The target was elongation factor P from Tieghemiomyces parasiticus.

Target sequence: MASFFLTHFRRALAASPQPAPQTTPGLRLAQTLRTYRTASGSLRAGNVIEYASAPWVVVRRELGGTGRGVGLVKMELRNAVTGQKKVERCKSDTEFEVLHLKSRPHEFLYTVDSTLHLMNPASLEEIEISADMLSGGPDMAKLVQDGMTLQVQSLEDDVPLLVHLPKSATYTVANVTPKASRAKGANLCPAELDNGVKVTVPDFVHPGDQVVIDLETRKYIARA

Starting nanobody (both chains numbered sequentially, without an antibody scheme): QVQLVESGGGLVQAGGSLRLSCAASGFTFSTGVMAWYRQAPGKEREWVAAIDLSDGDTRYADSVKGRFTISRDNAKNTVYLQMNSLKPEDTAVYYCNVWGRLPDRGLSGYWGQGTQVTVSA

Backbone model:
Amino acid sequence: MASFFLTHFRRALAASPQPAPQTTPGLRLAQTLRTYRTASGSLRAGNVIEYASAPWVVVRRELGGTGRGVGLVKMELRNAVTGQKKVERCKSDTEFEVLHLKSRPHEFLYTVDSTLHLMNPASLEEIEISADMLSGGPDMAKLVQDGMTLQVQSLEDDVPLLVHLPKSATYTVANVTPKASRAKGANLCPAELDNGVKVTVPDFVHPGDQVVIDLETRKYIARA
Amino acid sequence: QVQLVESGGGLVQAGGSLRLSCAASGFTFSTGVMAWYRQAPGKEREWVAAIDLSDGDTRYADSVKGRFTISRDNAKNTVYLQMNSLKPEDTAVYYCNVWGRLPDRGLSGYWGQGTQVTVSA
Repeated sequence: MASFFLTHFRRALAASPQPAPQTTPGLRLAQTLRTYRTASGSLRAGNVIEYASAPWVVVRRELGGTGRGVGLVKMELRNAVTGQKKVERCKSDTEFEVLHLKSRPHEFLYTVDSTLHLMNPASLEEIEISADMLSGGPDMAKLVQDGMTLQVQSLEDDVPLLVHLPKSATYTVANVTPKASRAKGANLCPAELDNGVKVTVPDFVHPGDQVVIDLETRKYIARA
Repeated sequence: QVQLVESGGGLVQAGGSLRLSCAASGFTFSTGVMAWYRQAPGKEREWVAAIDLSDGDTRYADSVKGRFTISRDNAKNTVYLQMNSLKPEDTAVYYCNVWGRLPDRGLSGYWGQGTQVTVSA
């Protein structure tokens, strides 16, 4: 572990007044982030970079250019603290500092409006997370289920920046739209899960069936 | 060195107001982000509000929208959190946080000591 600065946060004990911090008010050790440099052409969605003196999440990255010389990159960025969105265009060899993050499991409890309530199973402490922190965007909240374990990525001082759903989960199919028998392609049919999420499933899947879905791609993996 | 000092906490009745202050020293914030976080008993630290120091853009957690206002006084190097229509659920220790780049250190985060806000029913 790199040198770590002390935090004055205290974990509360139930129903009891919490002890005051032991340090002089206002004194803080600086917290230096661990980073590595990489070219913008090598960035991927989910990377967190230093940009404009703040941590920013790469939401999407597109390469372009003419095939001569250095290519171009278009990045869609989200400020990890404020949620502000921005589009940055640069050459593919432009370098950025990429932040190292910790990942800790949290159990999903419930959602109120756009706020997810999670619990750290080790400490039993709860946290509120905006759906905007979900990797893949706030619409991923529709895929979250009771008891699901989410991975909360944080800086070394436990500030949450990005939350991941599991790679896959099991859902119940509510509706399937049959395709015409001569439709081109695989035997895949549009379907709606009982949570309203739209996916495609093989034609042998019927309403009421349970299916395993890849949550990153929203593709059918298997019958449950 | 960079220091953040929170003040303005205290005991208030539900429906009341408080104004928290976060005074910074050892660092002048022309870019970066300042934010307020809070930690209630039995909860991990959670985000409340933030202001982008370069353009003044503000954001709020859903639980406080319309009730809390974050603002900044550049001359005093201070950020404020005006908290109105306080609820018992707002009871927590409130922490000021800043993200900024120092010339020889890269992106760094700084925290204050916290100030207690207690909202009675």

All structures and changes in binding described here were computed rather than measured.

## Step 1: Positions 100, 108 and 109

The takeaway for Gly100→Val, Ser108→Thr and Gly109→Asn, made together in CDR3, was that predicted binding improved. Gly109 had shared a backbone hydrogen bond with target Gln31, whereas Asn109 rested against target Leu155. Val100 only grazed target Ser53, as glycine had, and the faint contact at position 108 moved to target Leu33. The new packing may have helped, but this step could not separate the substitutions. The variant became the working design.

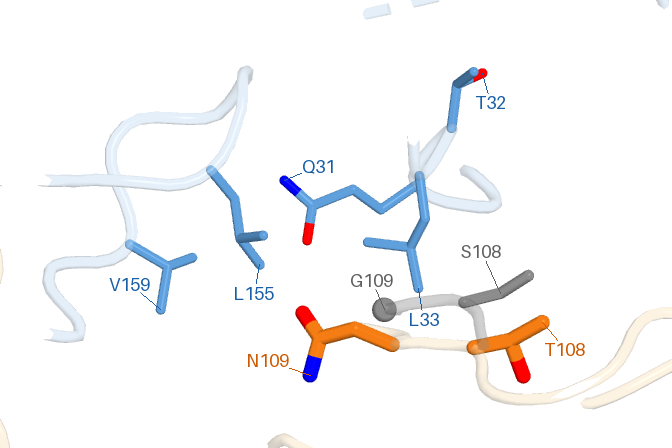
Gly109→Asn and Ser108→Thr near target Gln31, Leu33 and Leu155, with old side chains gray, new ones orange and target residues blue. Each close-up shows one of several predicted models, with close polar atoms joined by dashes; the text counts only contacts that most of the models share.

## Step 2: Positions 100, 101 and 109

For predicted binding, Val100→Ser, Arg101→Met and Asn109→Asp in CDR3 were very harmful. No reliable bound arrangement emerged. Arg101 had formed a salt bridge with target Glu50, which neutral methionine could not supply, and Asp109 would bring a charge beside the nonpolar target Leu155. Either might have contributed, as might the smaller, polar Ser100. The variant was dropped.

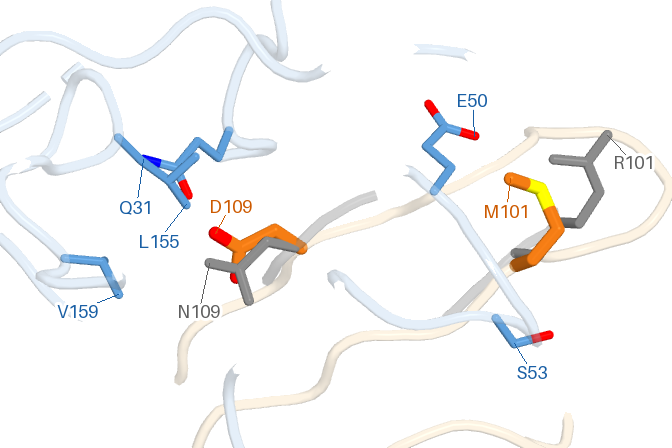
Arg101→Met and Asn109→Asp overlaid on the earlier pose, near target Glu50, Ser53 and Leu155.

## Step 3: Position 59

The Arg59→Leu variant was predicted to underperform the working design by a wide margin. It could not be placed on the target with confidence. In CDR2, Arg59 had lain against target Thr82, hydrogen-bonded to its backbone and formed a salt bridge with target Asp132. Leucine lacks the reach and charged tip for those polar interactions, which probably explained the loss. Arginine stayed.

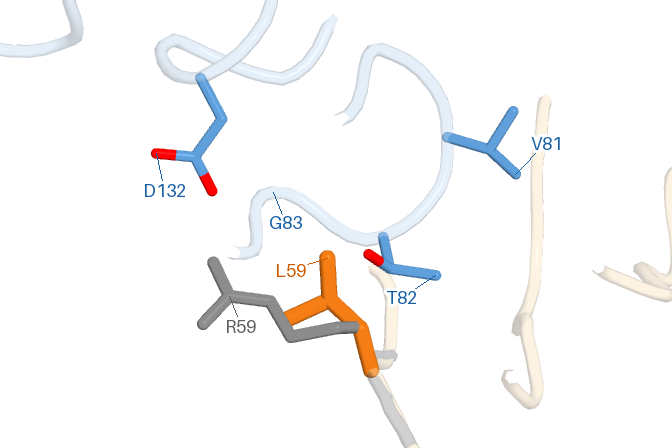
Arg59→Leu overlaid on the earlier pose, near target Thr82 and Asp132.

## Step 4: Position 32

When we introduced Gly32→Val in CDR1, what we saw was looser predicted binding. Glycine had brushed target Ser53, while valine found no consistent partner. Contacts also changed in CDR3, where Trp99 lost target Leu99 and Leu107 lost target Pro55, although others formed. The branched side chain may have disturbed the neighboring loop, and it was not kept.

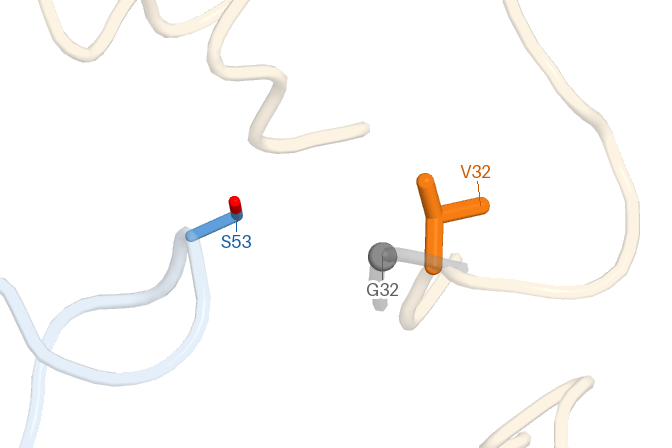
Gly32→Val beside target Ser53.

## Step 5: Position 32

The Gly32→Thr variant was expected to leave the nanobody less able to bind. Threonine kept the light touch on target Ser53, but the pose shifted. Binder Arg105 gained a hydrogen bond to target Thr32, while binder Val33 lost target Val81 and binder Glu44 lost its hydrogen bond to target Asn120. Valine and threonine both branch close to the backbone, suggesting that the position needed glycine's small size or flexibility. Gly32 remained.

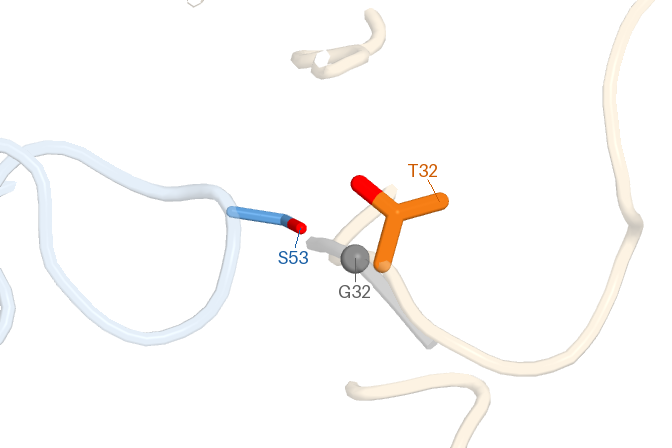
Gly32→Thr beside target Ser53.

## Step 6: Position 109

The takeaway for Asn109→Gly was that predicted binding deteriorated sharply. This reversal removed the side chain lying against target Leu155 and left no dependable pose. It showed that Asn109 mattered alongside Val100 and Thr108, perhaps through packing or by restraining CDR3, even though the starting design had bound in the model with glycine there. Asn109 was retained.

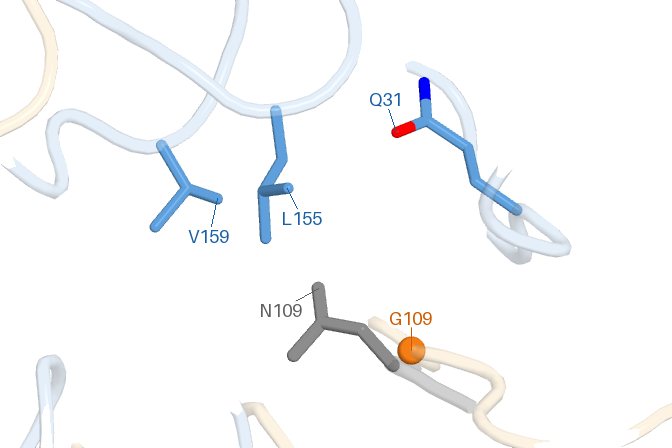
Asn109→Gly near target Gln31, Leu155 and Val159.

## Step 7: Positions 99, 101 and 108

For predicted binding, Trp99→Leu, Arg101→Leu and Thr108→Val in CDR3 were harmful. Trp99 had covered a nonpolar target patch of Leu33, Pro55, Val81, Leu99, Leu155 and Leu161, of which leucine reached only Pro55 and Leu155. Leu101 still met target Ser53 but lost the salt bridge to target Glu50. Val108 gained packing against target Gln31. The losses plausibly outweighed the gains, though no substitution could be singled out, and the set was discarded.

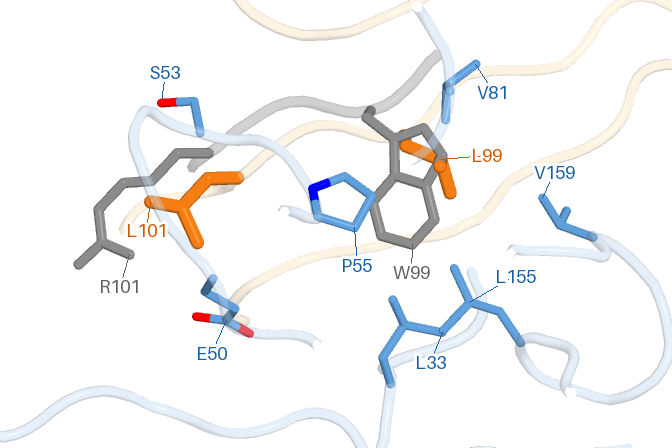
Trp99→Leu and Arg101→Leu among target Leu33, Glu50, Pro55, Val81 and Leu155.

## Step 8: Position 59

The Arg59→Ile variant's predicted binding fell far short of the working design's. As with leucine, no convincing complex formed. Isoleucine could neither hydrogen-bond to the backbone of target Thr82 nor pair with target Asp132, reinforcing the inference that nonpolar bulk was insufficient here. Arg59 was kept.

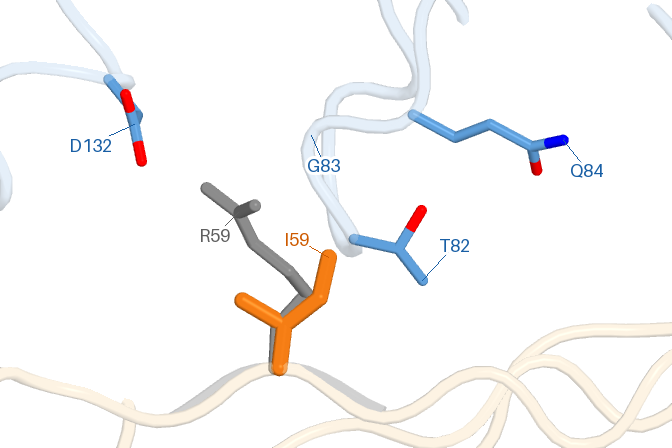
Arg59→Ile overlaid on the earlier pose, near target Thr82, Gln84 and Asp132.

## Step 9: Position 110

On introducing Tyr110→Trp in CDR3, we saw tighter predicted binding. Both rings lay against target Ala30, and elsewhere binder Asp62 lost a hydrogen bond to target Ser114, so the contacts did not explain the gain. The broader tryptophan ring may have covered this stretch of target loop better. This variant became the working design.

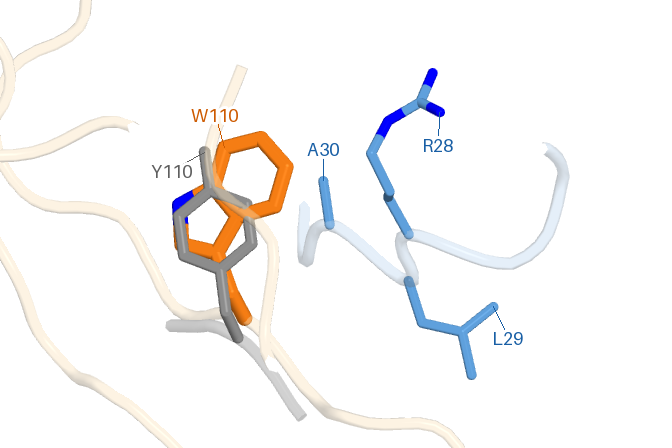
Tyr110→Trp beside target Arg28, Leu29 and Ala30.

## Step 10: Position 52

The Asp52→Ser variant was predicted to leave the nanobody about as able to bind as before. In CDR2, Asp52 had only skirted target Asn79, Thr82 and Gln84, and serine skirted Thr82 alone. Binder Ala50 gained packing on target Val81 and Thr82, while binder Trp111 lost its hydrogen bond to target Asp157, among other changes. The acidic side chain appeared dispensable, but with no clear gain, Asp52 stayed.

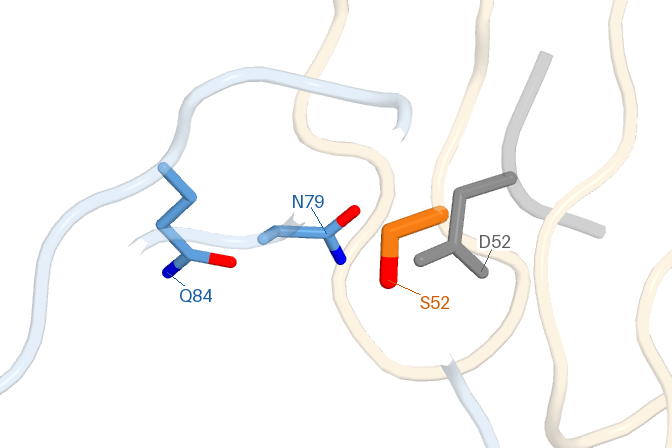
Asp52→Ser near target Asn79 and Gln84.

## Step 11: Positions 105, 107 and 108

The takeaway for Arg105→Lys, Leu107→Val and Thr108→Ala in CDR3 was that predicted binding deteriorated greatly. Leu107 had nestled among target Leu33, Glu50, Ser53, Ala54 and Pro55. The shorter valine kept only the packing on Glu50, though it added a backbone hydrogen bond with Leu33. Positions 105 and 108 made marginal contacts before and after. Lost packing at 107 was thus the likeliest cause, although it was not tested alone. The working design was unchanged.

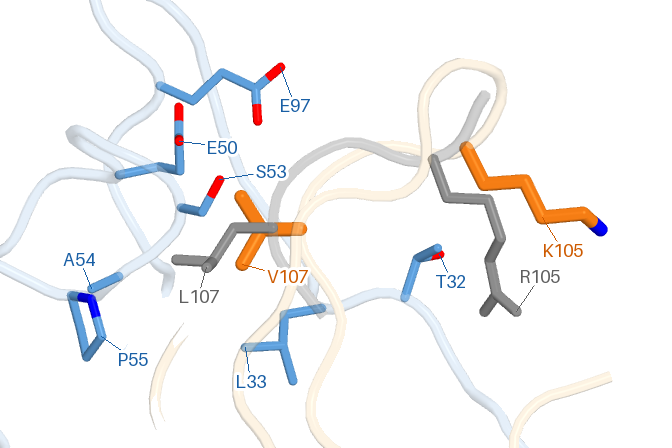
Leu107→Val and Arg105→Lys near target Thr32, Leu33, Glu50 and Pro55.

## Step 12: Positions 59, 107 and 108

For predicted binding, Arg59→Thr, Leu107→Lys and Thr108→Ile were severely harmful. The variant had no trustworthy pose. Threonine was probably too short to reproduce the hydrogen bond from Arg59 to the target Thr82 backbone, and lysine put a charge where Leu107 had met a partly nonpolar surface. Thr108 had made little contact. Because replacing Arg59 alone had already been costly, the effects at 107 and 108 remained uncertain. None was carried forward.

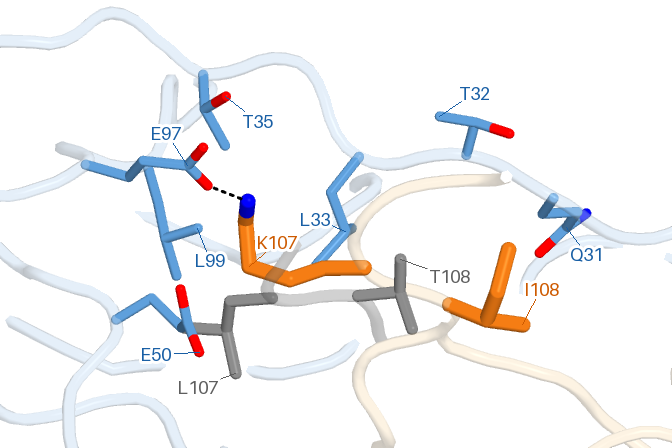
Leu107→Lys and Thr108→Ile near target Gln31, Leu33 and Glu50.

## Step 13: Position 99

The Trp99→Phe variant was predicted to outperform the working design. Phenylalanine kept target Leu33, Pro55, Val81 and Leu155, gave up target Leu99 and Leu161, and reached target Val159. Its compact, wholly nonpolar ring may have fitted the patch better than tryptophan while covering more of it than leucine had. The variant became the working design.

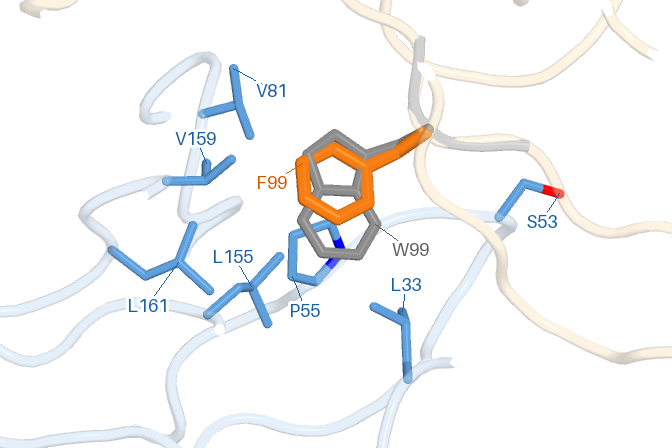
Trp99→Phe among target Leu33, Pro55, Val81, Leu155, Val159 and Leu161.

## Step 14: Position 99

When we introduced Phe99→Glu, we saw much looser predicted binding. No credible complex was obtained. In place of a ring against target Leu33, Pro55, Val81, Leu155 and Val159, glutamate would bury a negative charge among side chains unable to compensate for it, a likely reason for the drop. Phe99 stayed.

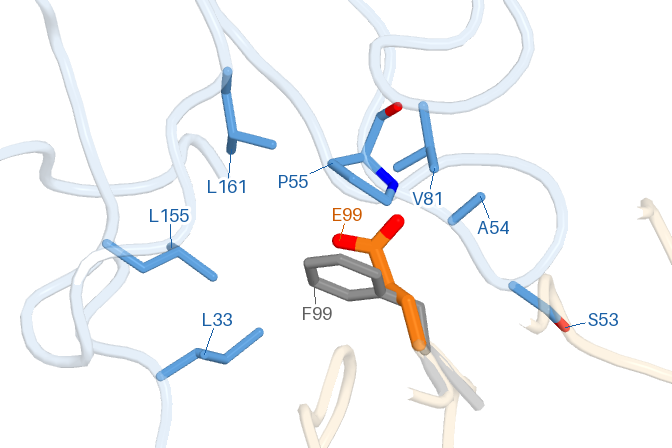
Phe99→Glu overlaid on the earlier pose, near target Leu33, Pro55, Val81 and Leu155.

## Step 15: Position 31

The Thr31→Phe variant was expected to bind about as well as the working design. Both side chains at this CDR1 position merely brushed target Ser53, so the ring apparently found little to cover. Elsewhere, binder Arg59 gained a hydrogen bond to the target Val81 backbone, while binder Glu46 and Asp62 lost contacts. Thr31 was retained.

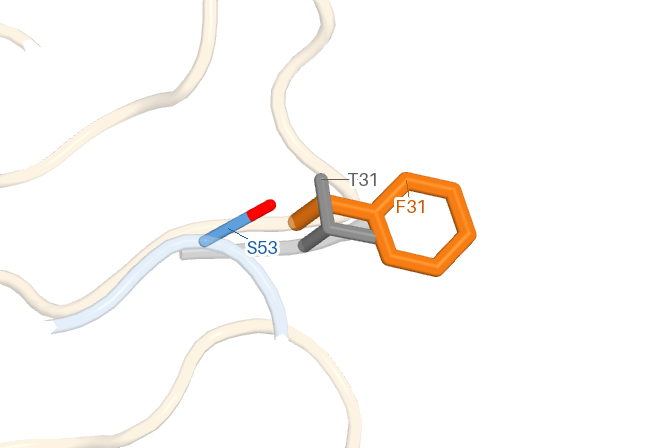
Thr31→Phe beside target Ser53.

## The resulting design

The best design came from step 13 and carried Trp99→Phe, Gly100→Val, Ser108→Thr, Gly109→Asn and Tyr110→Trp. Its predicted binding was far better than the starting design's, with a confidently modelled interface.

Final sequence: QVQLVESGGGLVQAGGSLRLSCAASGFTFSTGVMAWYRQAPGKEREWVAAIDLSDGDTRYADSVKGRFTISRDNAKNTVYLQMNSLKPEDTAVYYCNVFVRLPDRGLTNWWGQGTQVTVSA

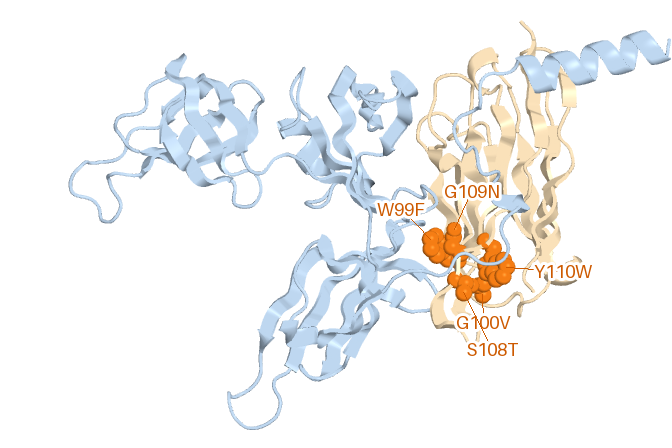
The whole final complex, with the target pale blue, the binder pale orange and side chains that differ from the start as orange spheres.

## What the predictions favored

In CDR3, the predictions favored an aromatic ring at 99, with phenylalanine the best tried, against the target's nonpolar patch around Pro55 and Leu155. They also preferred asparagine to glycine at 109, and tryptophan at 110, beside target Leu29 and Ala30. Combined substitutions suggested keeping positively charged Arg101 for target Glu50 and the full length of Leu107 for the surface around target Ala54.

In CDR2, they favored the long, charged Arg59, reaching target Thr82 and Asp132. Framework residues Gly42, Lys43, Glu44 and Glu46 lay along target residues 125–128, and Trp111 met target Asp157 and Val159, but these were never varied.

Positions 31 and 52 tolerated the substitutions tried without benefit. The predictions argued against a negative charge at 99, shorter uncharged residues at 59, and branched side chains in place of Gly32.